Client: The target is lysine biosynthesis protein LysW from a Planctomycetota bacterium.

Target sequence: MEMIRDGGKTIVCPECYAHLHLPEPVKEGQEIECQQCRVLVVIQRINGKLTPVARKPKDADEDKTW

Starting nanobody, numbered sequentially along the chain: QVQLVESGGGLVQAGGSLRLSCAASGFTSSNSNRYWYRQAPGKEREWVAAIIEEIDLTRYADSVKGRFTISRDNAKNTVYLQMNSLKPEDTAVYYCNVEDEYSYDDVDSYWGQGTQVTVSA

Predicted complex (target, then binder):
């Protein structure tokens, strides 16, 4: 499944698979909040290909320890 | 044109169960994604569950994991949401949504009218 589309202006959220539409093509390291499931999506280069990766909100540990 | 009709909502006591249905008429492709969302009064619409047809995958919001199950009956072109162990905070209008993809660059999105779920303490 192609996770970045429309020349980089559409991202498929890796958590809920919603289509996220952007005003400009995504770039490596860009952070985007999915408006549907609120996961943070980080654009990483994996095997030479830009890849959206879901990240949980940062903490010292798990989401329940703060 | 795709039309979605939700049903199965109602009033239920906490700890109870309901099953919602979303019947699609018209066409949905084998590459469609089927979603449930909900919106409580005074809150933003939030995603609840997804079934991703292309990779045969189900996904759930953390708030419903272990309590809600999304499933599909392809013969009826219908998606279900089984809601168990209901809590008052599950009270909302529940919407089904289809993102119908017939190419990677062209995705159509369709929404149902919503069905009310009310969970009393």
């Amino acid at each position: 499944m192609e996770m970045i589309r429309d020349g980089g202006k559409t991202i498929v959220c890796p958590e809920c698979y919603a289509h996220l539409h952007l005003p400009e093509p995504v770039k490596e390291g860009q952070e985007i909040e999915c408006q549907q499931c609120r996961v943070l999506v980080v654009i990483q280069r994996i095997n030479g290909k830009l890849t959206p990766v879901a990240r949980k909100p940062k903490d010292a540990d798990e989401d329940k320890t703060w | 044109q795709v039309q979605l009709v939700e049903s199965g909502g109602g009033l239920v006591q906490a700890g109870g169960s309901l099953r919602l249905s979303c019947a699609a008429s018209g066409f949905t492709s084998s590459n469609s994604n089927r979603y449930w969302y909900r919106q409580a009064p005074g809150k933003e619409r939030e995603w609840v569950a997804a079934i991703i047809e292309e990779i045969d995958l189900t996904r759930y919001a953390d708030s419903v994991k272990g309590r809600f199950t999304i499933s599909r009956d392809n013969a009826k072109n219908t998606v279900y949401l089984q809601m168990n162990s209901l809590k008052p905070e599950d009270t909302a209008v529940y919407y089904c949504n289809v993102e119908d993809e017939y190419s990677y660059d062209d995705v159509d999105s369709y929404w149902g009218q919503g069905t009310q779920v009310t969970v009393s303490a």

Consultant: All structures and binding outcomes here are computer predictions, not measurements.

Client: Does changing the binder's Thr28 to Ile, Arg34 to Met, Glu53 to Leu and Asp106 to Tyr hurt binding?

Consultant: No, predicted binding is essentially unchanged. The starting design has no reliable placement on the target, and none of these more hydrophobic side chains, spread across all three CDR loops, finds a lasting contact. The start remains the working design.

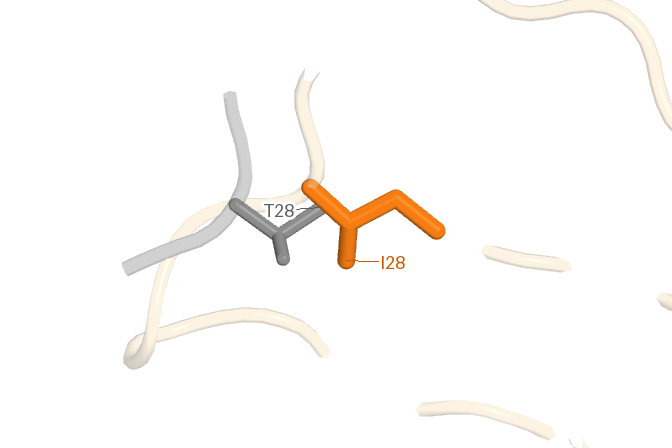
Thr28 to Ile, with the old side chain gray and the new one orange; target residues, blue in these close-ups, are too distant to appear. Dashes in these pictures mark polar contacts in a single prediction; the text goes by what most predictions agree on, which may be fewer bonds.

Client: Assess whether Tyr102 to Leu, in CDR3, damages binding.

Consultant: It doesn't; modelled binding is stable. With either the aromatic ring or the smaller aliphatic side chain, the binder's position stays uncertain, so the change is not kept.

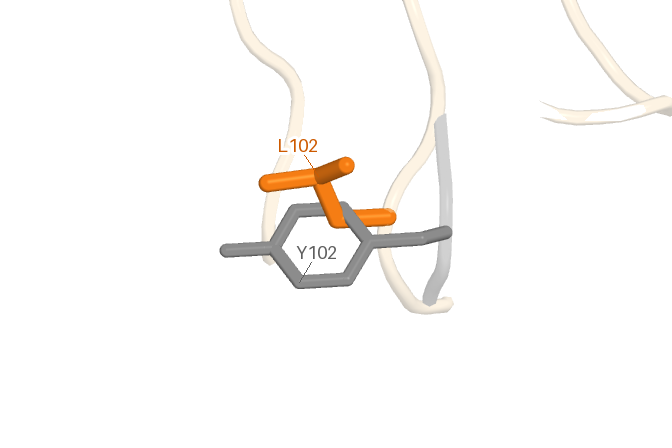
Tyr102 to Leu, with no target residue near enough to draw.

Client: Does Tyr104 to Glu make the binder bind better?

Consultant: No, predicted binding stays about the same. Trading a ring for a negative charge in CDR3 still gives no trustworthy docking, so Tyr104 stays.

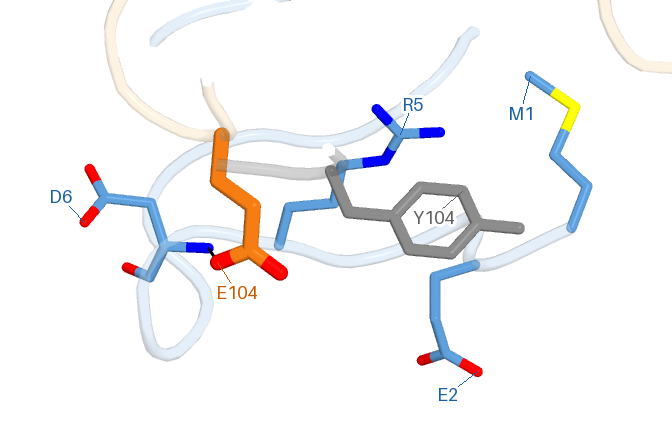
Tyr104 to Glu, with the target's Met1, Glu2, Arg5 and Asp6.

Client: Any benefit from Ile52 to Ser, Glu99 to Tyr, Tyr104 to Glu and Val107 to Leu?

Consultant: None; the set is a predicted liability and is dropped. Neither design docks convincingly, so contacts cannot explain the loss. Glu104 is neutral alone, which points toward the other changes or their combination.

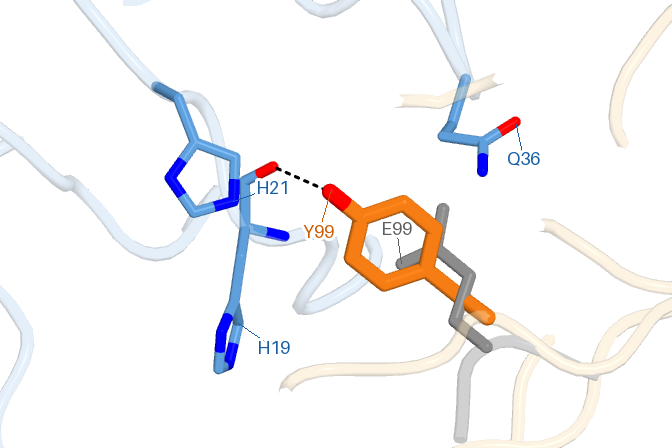
Glu99 to Tyr, with the target's His19, His21 and Gln36.

Client: Does Val107 to Asn hurt binding?

Consultant: No, it is predicted to help, and this becomes the working design. The binder now has a defined placement, yet Asn107 itself makes no consistent contact with the target. A polar residue here may suit the shape of CDR3 better than a branched hydrophobic one, but that is an inference.

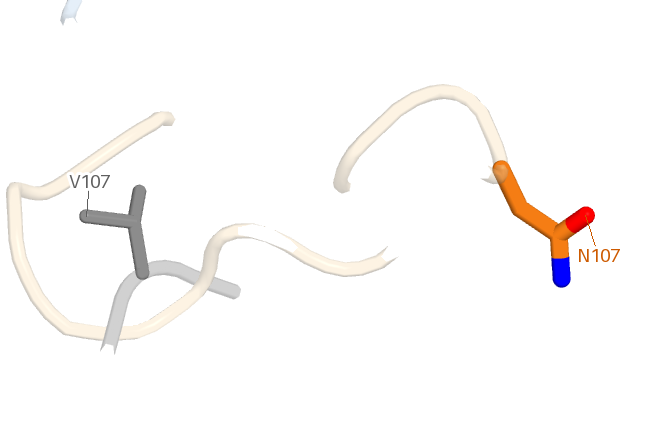
Val107 to Asn, with no target residue within drawing range.

Client: Assess whether Asp106 to Tyr, on its own, damages binding.

Consultant: It doesn't; computed binding holds steady. Asp106 has no regular partner, and the larger tyrosine only grazes the target's Gln35 and Gln36, apparently too lightly to matter. The working design stays as it is.

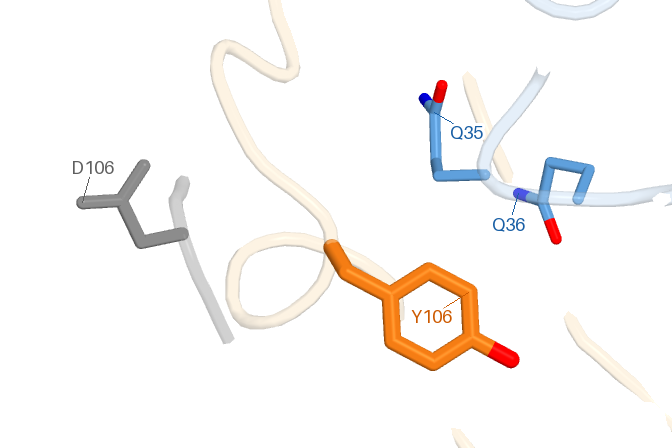
Asp106 to Tyr, with the target's Gln35 and Gln36.

Client: Does Ala50 to Gln, in CDR2, improve binding?

Consultant: No, the prediction is worse, so Ala50 stays. Alanine just brushes the target's Cys16. Glutamine skims Glu15, Cys16 and Tyr17, and the binder shifts. Its Tyr35 gains contact with the target's Gln36 but loses its packing against Cys16 and Ala18 and its hydrogen bond to the Ala18 backbone. There is probably too little room for a long side chain.

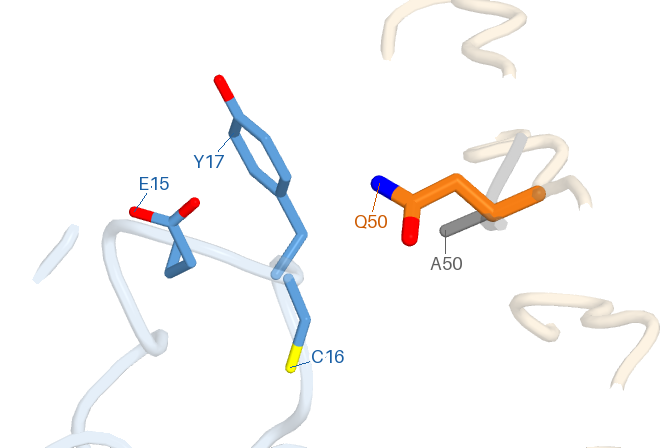
Ala50 to Gln, with the target's Glu15, Cys16 and Tyr17.

Client: Any benefit from Glu101 to His?

Consultant: None; it weakens predicted binding and is discarded. Glu101, in CDR3, forms a salt bridge with the target's Arg5 and rests against His19. Histidine keeps the His19 contact but lacks the negative charge for the bridge. The binder's Tyr35 and Glu99 also lose their packing against the target's Ala18, and Glu99 its hydrogen bond to the His19 backbone. The charge pair may therefore steady the surrounding interface.

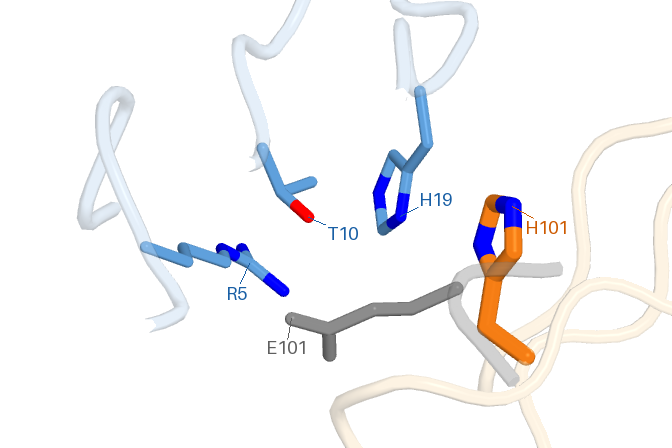
Glu101 to His, with the target's Arg5, Thr10 and His19.

Client: Do Thr28 to Ile, Tyr35 to Leu and Asp105 to Ala hurt binding?

Consultant: No, modelled binding improves, and all three enter the working design. Positions 28 and 105 have no stable contact before or after. Tyr35, in CDR1, lies against the target's Cys16 and Ala18 and hydrogen bonds to the backbone from Cys16 to Ala18. Leucine gives that up for a faint touch on Gln36.

Meanwhile, the binder's Trp47 trades contact with the target's Glu15 for Gln36, and its Arg59 settles against Cys16, though Glu99 loses contact with Ala18. The smaller leucine may let the surfaces fit differently, but no single change can be credited.

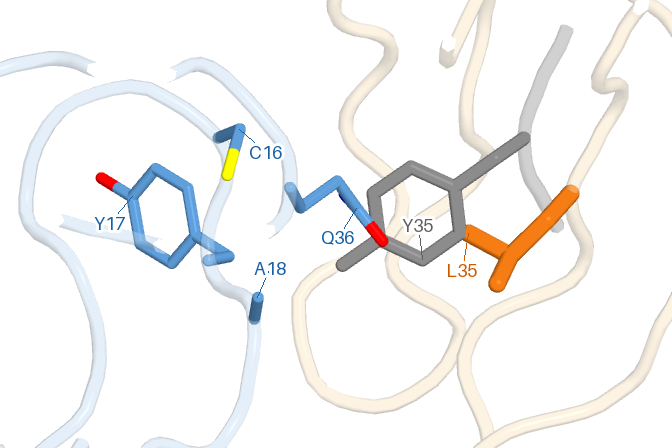
Tyr35 to Leu, with the target's Cys16, Tyr17, Ala18 and Gln36.

Client: Assess whether Ile55 to Val, Glu99 to Asp, Ser103 to Pro and Tyr104 to Leu damage binding.

Consultant: They don't; predicted binding is level, and they are not adopted. In CDR2, Val55 keeps isoleucine's contact with the target's Met1 but no longer reaches Tyr17. Asp99 keeps glutamate's hold on His19 and adds a hydrogen bond from its own backbone. Pro103 leans on the target's His21, which serine hardly reaches, while Leu104 loses tyrosine's contact there.

CDR3 also gains backbone hydrogen bonds to the target's Thr10 and His21. In the framework, however, Tyr37 loses its hydrogen bond to the target's Gln36, and Glu44 its salt bridge to Arg38. Gains and losses seem to cancel.

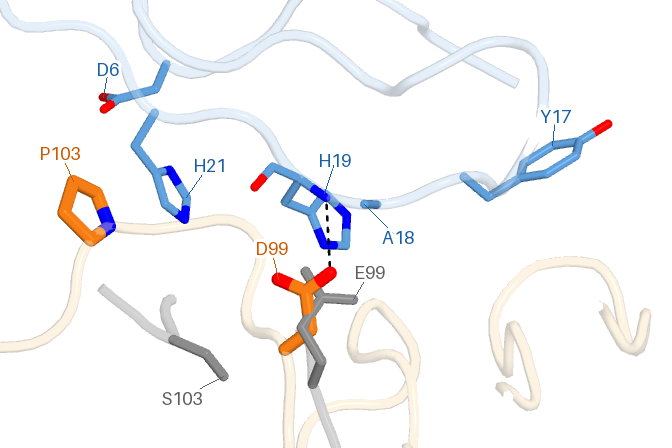
Glu99 to Asp and Ser103 to Pro, with the target's Asp6, Tyr17, Ala18, His19 and His21.

Client: Do Glu99 to Asp, Asp100 to Glu, Tyr104 to Gln and Asp106 to Tyr make it bind better?

Consultant: Yes, predicted binding goes up, and this candidate becomes the working design. Like glutamate, Asp99 sits against the target's His19 and hydrogen bonds to its side chain and backbone. Position 100 still only skims His19 and His21, Gln104 gives up tyrosine's contact with His21, and position 106 remains without a steady partner. These contacts don't account for the gain, which belongs to the CDR3 changes as a group.

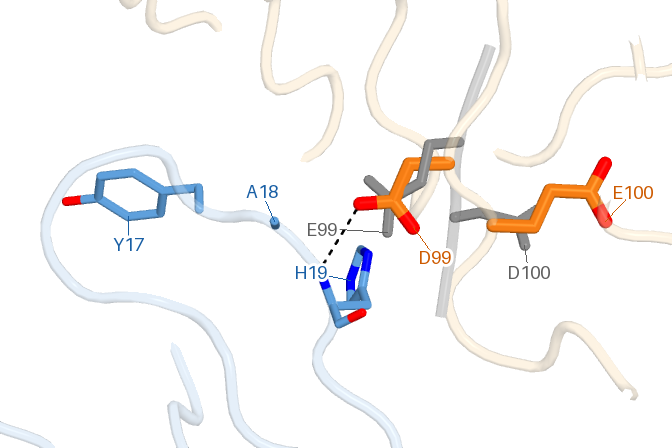
Glu99 to Asp and Asp100 to Glu, with the target's Tyr17, Ala18 and His19.

Client: Any benefit from Asn31 to Ile, Ile52 to Val and Glu100 to Asn?

Consultant: None; computed binding falls, and they are left out. In CDR1, Asn31 lightly touches the target's Arg5 and His19, and isoleucine retains only the latter. Val52 still meets Tyr17, and Asn100 grazes the same histidines as glutamate. The binder's Tyr37 even gains packing against the target's Gln36, and its Tyr106 against Leu20 and Gln35. Losing polarity at 31 or charge at 100 may matter, but the contacts give no clear cause.

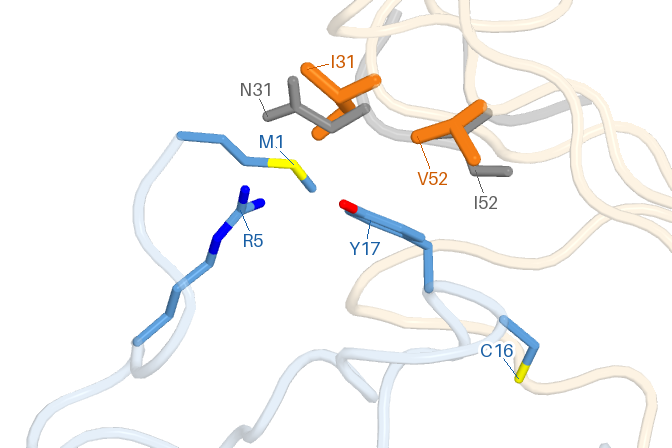
Ile52 to Val and Asn31 to Ile, with the target's Met1, Arg5, Cys16 and Tyr17.

Client: Do Asn31 to Thr, Arg59 to Glu, Asp99 to Arg and Glu101 to Arg hurt binding?

Consultant: Yes, predicted binding drops sharply and no reliable docking remains, so the set is rejected. In the working design, Arg59 of CDR2 hydrogen bonds to the backbone of the target's Glu15 and lies along Cys16 and Tyr17. Glutamate cannot donate that bond and could repel Glu15. Arginine at 101 would face the like-charged Arg5, and at 99 it replaces the carboxylate holding His19. Any of these charge reversals could contribute.

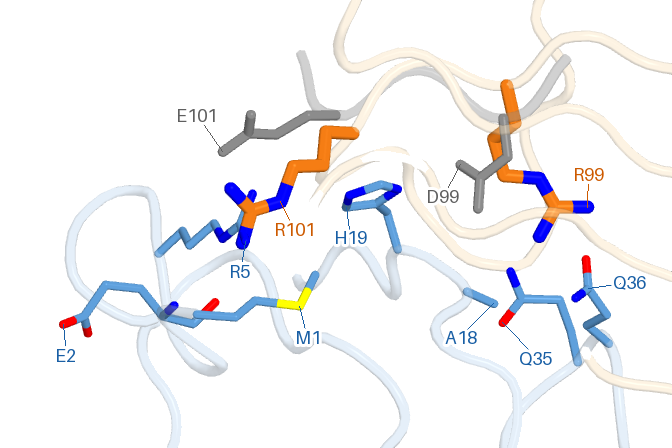
Glu101 to Arg and Asp99 to Arg, overlaid on the working design's pose, with target residues including Arg5, Ala18 and His19.

Client: Assess whether Asn31 to Asp, Leu57 to Ser, Arg59 to Ser and Glu101 to Trp damage binding.

Consultant: They do; modelled binding suffers badly, and the binder again has no dependable placement. The small serines remove much of the surface that Leu57 and Arg59 present to the target's Tyr17, and tryptophan cannot form a salt bridge with Arg5. Asp31 adds an acid where asparagine brushes Arg5, but evidently doesn't compensate. The damage can't be apportioned, and none of these is kept.

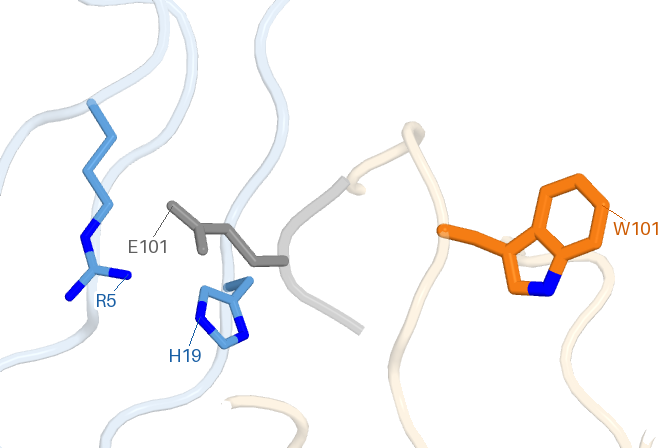
Glu101 to Trp, overlaid on the working design's pose, with the target's Arg5 and His19.

Client: Does Ile52 to Val alone make it bind better?

Consultant: No, expected binding stays about the same, and Ile52 remains. Both side chains nestle against the target's Tyr17, so isoleucine's extra carbon seems dispensable. This suggests that the earlier loss involving Val52 comes from the changes at 31 or 100, or from the combination.

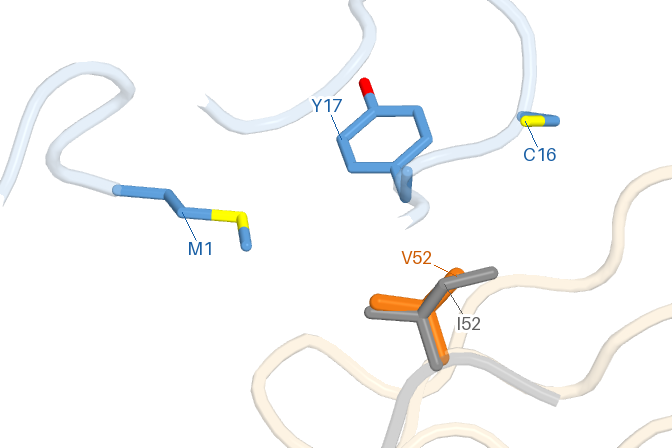
Ile52 to Val, with the target's Met1, Cys16 and Tyr17.

Client: Any benefit from Leu57 to Ile?

Consultant: No predicted benefit, and no harm. Both isomers offer a hydrophobic surface to the target's Tyr17 ring, which appears to tolerate either branching pattern. The working design keeps Leu57.

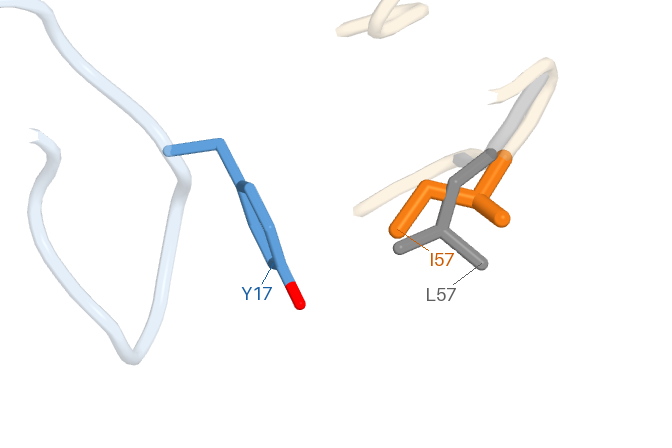
Leu57 to Ile, with the target's Tyr17.

Client: Do Leu35 to Ala, Ile52 to Ser, Arg59 to Glu and Asp99 to Ala hurt binding?

Consultant: Yes, the predicted loss is large, with no credible docking left, and the set is discarded. Leu35 has only a slight contact with the target's Gln36 to lose. But Ser52 and Glu59 replace side chains that cradle Tyr17, and Ala99 has no carboxylate to hydrogen bond with His19. Weakening both areas together plausibly explains the result, though no change is isolated.

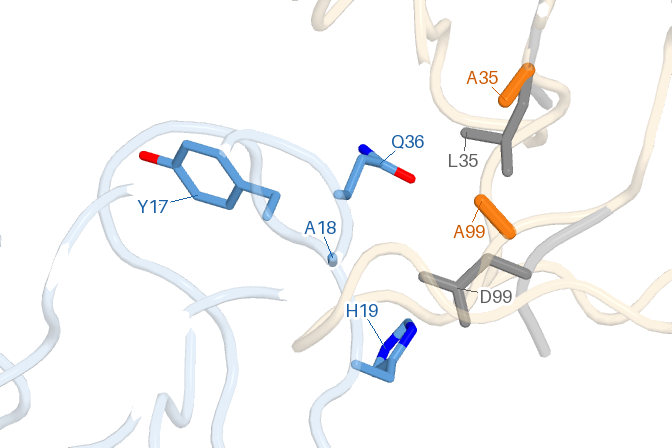
Asp99 to Ala and Leu35 to Ala, overlaid on the working design's pose, with the target's Tyr17, Ala18, His19 and Gln36.

Client: Which design is best overall?

Consultant: The one carrying Thr28 to Ile, Tyr35 to Leu, Glu99 to Asp, Asp100 to Glu, Tyr104 to Gln, Asp105 to Ala, Asp106 to Tyr and Val107 to Asn. It is predicted to bind far better than the start, with a confidently modelled interface.

Its sequence is: QVQLVESGGGLVQAGGSLRLSCAASGFISSNSNRLWYRQAPGKEREWVAAIIEEIDLTRYADSVKGRFTISRDNAKNTVYLQMNSLKPEDTAVYYCNVDEEYSQAYNDSYWGQGTQVTVSA

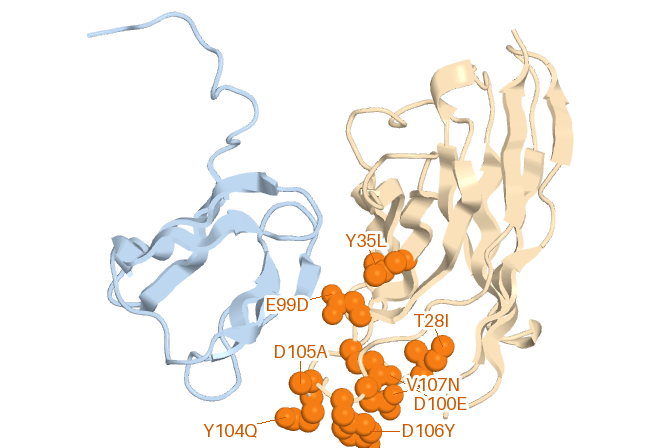
The final complex, with the target pale blue, the binder pale orange and side chains that differ from the start as orange spheres.

Client: What does this target want from a binder?

Consultant: The predictions favor a binder that covers the target's strand from Tyr17 to His19 and the neighboring loops. Tyr17 takes hydrophobic side chains at binder positions 52, 55 and 57, with Val52 or Ile57 tolerated, while Asn33 hydrogen bonds to its backbone. The binder's Arg59 flanks that ring and bonds to the Glu15 backbone.

The target's His19 suits an acid at 99, either Asp or Glu, and its Arg5 pairs with the binder's Glu54 and Glu101. From the framework, Trp47 covers the target's Cys16, Gln36 and Cys37, and Tyr37 hydrogen bonds to Gln36, though neither is varied here. Asn107 is favored despite making no steady contact.

The predictions argue against lengthening Ala50 to Gln or giving up the acid at 101. On less direct evidence, from grouped changes, they also disfavor serines around Tyr17, replacing Arg59 and removing the acid at 99.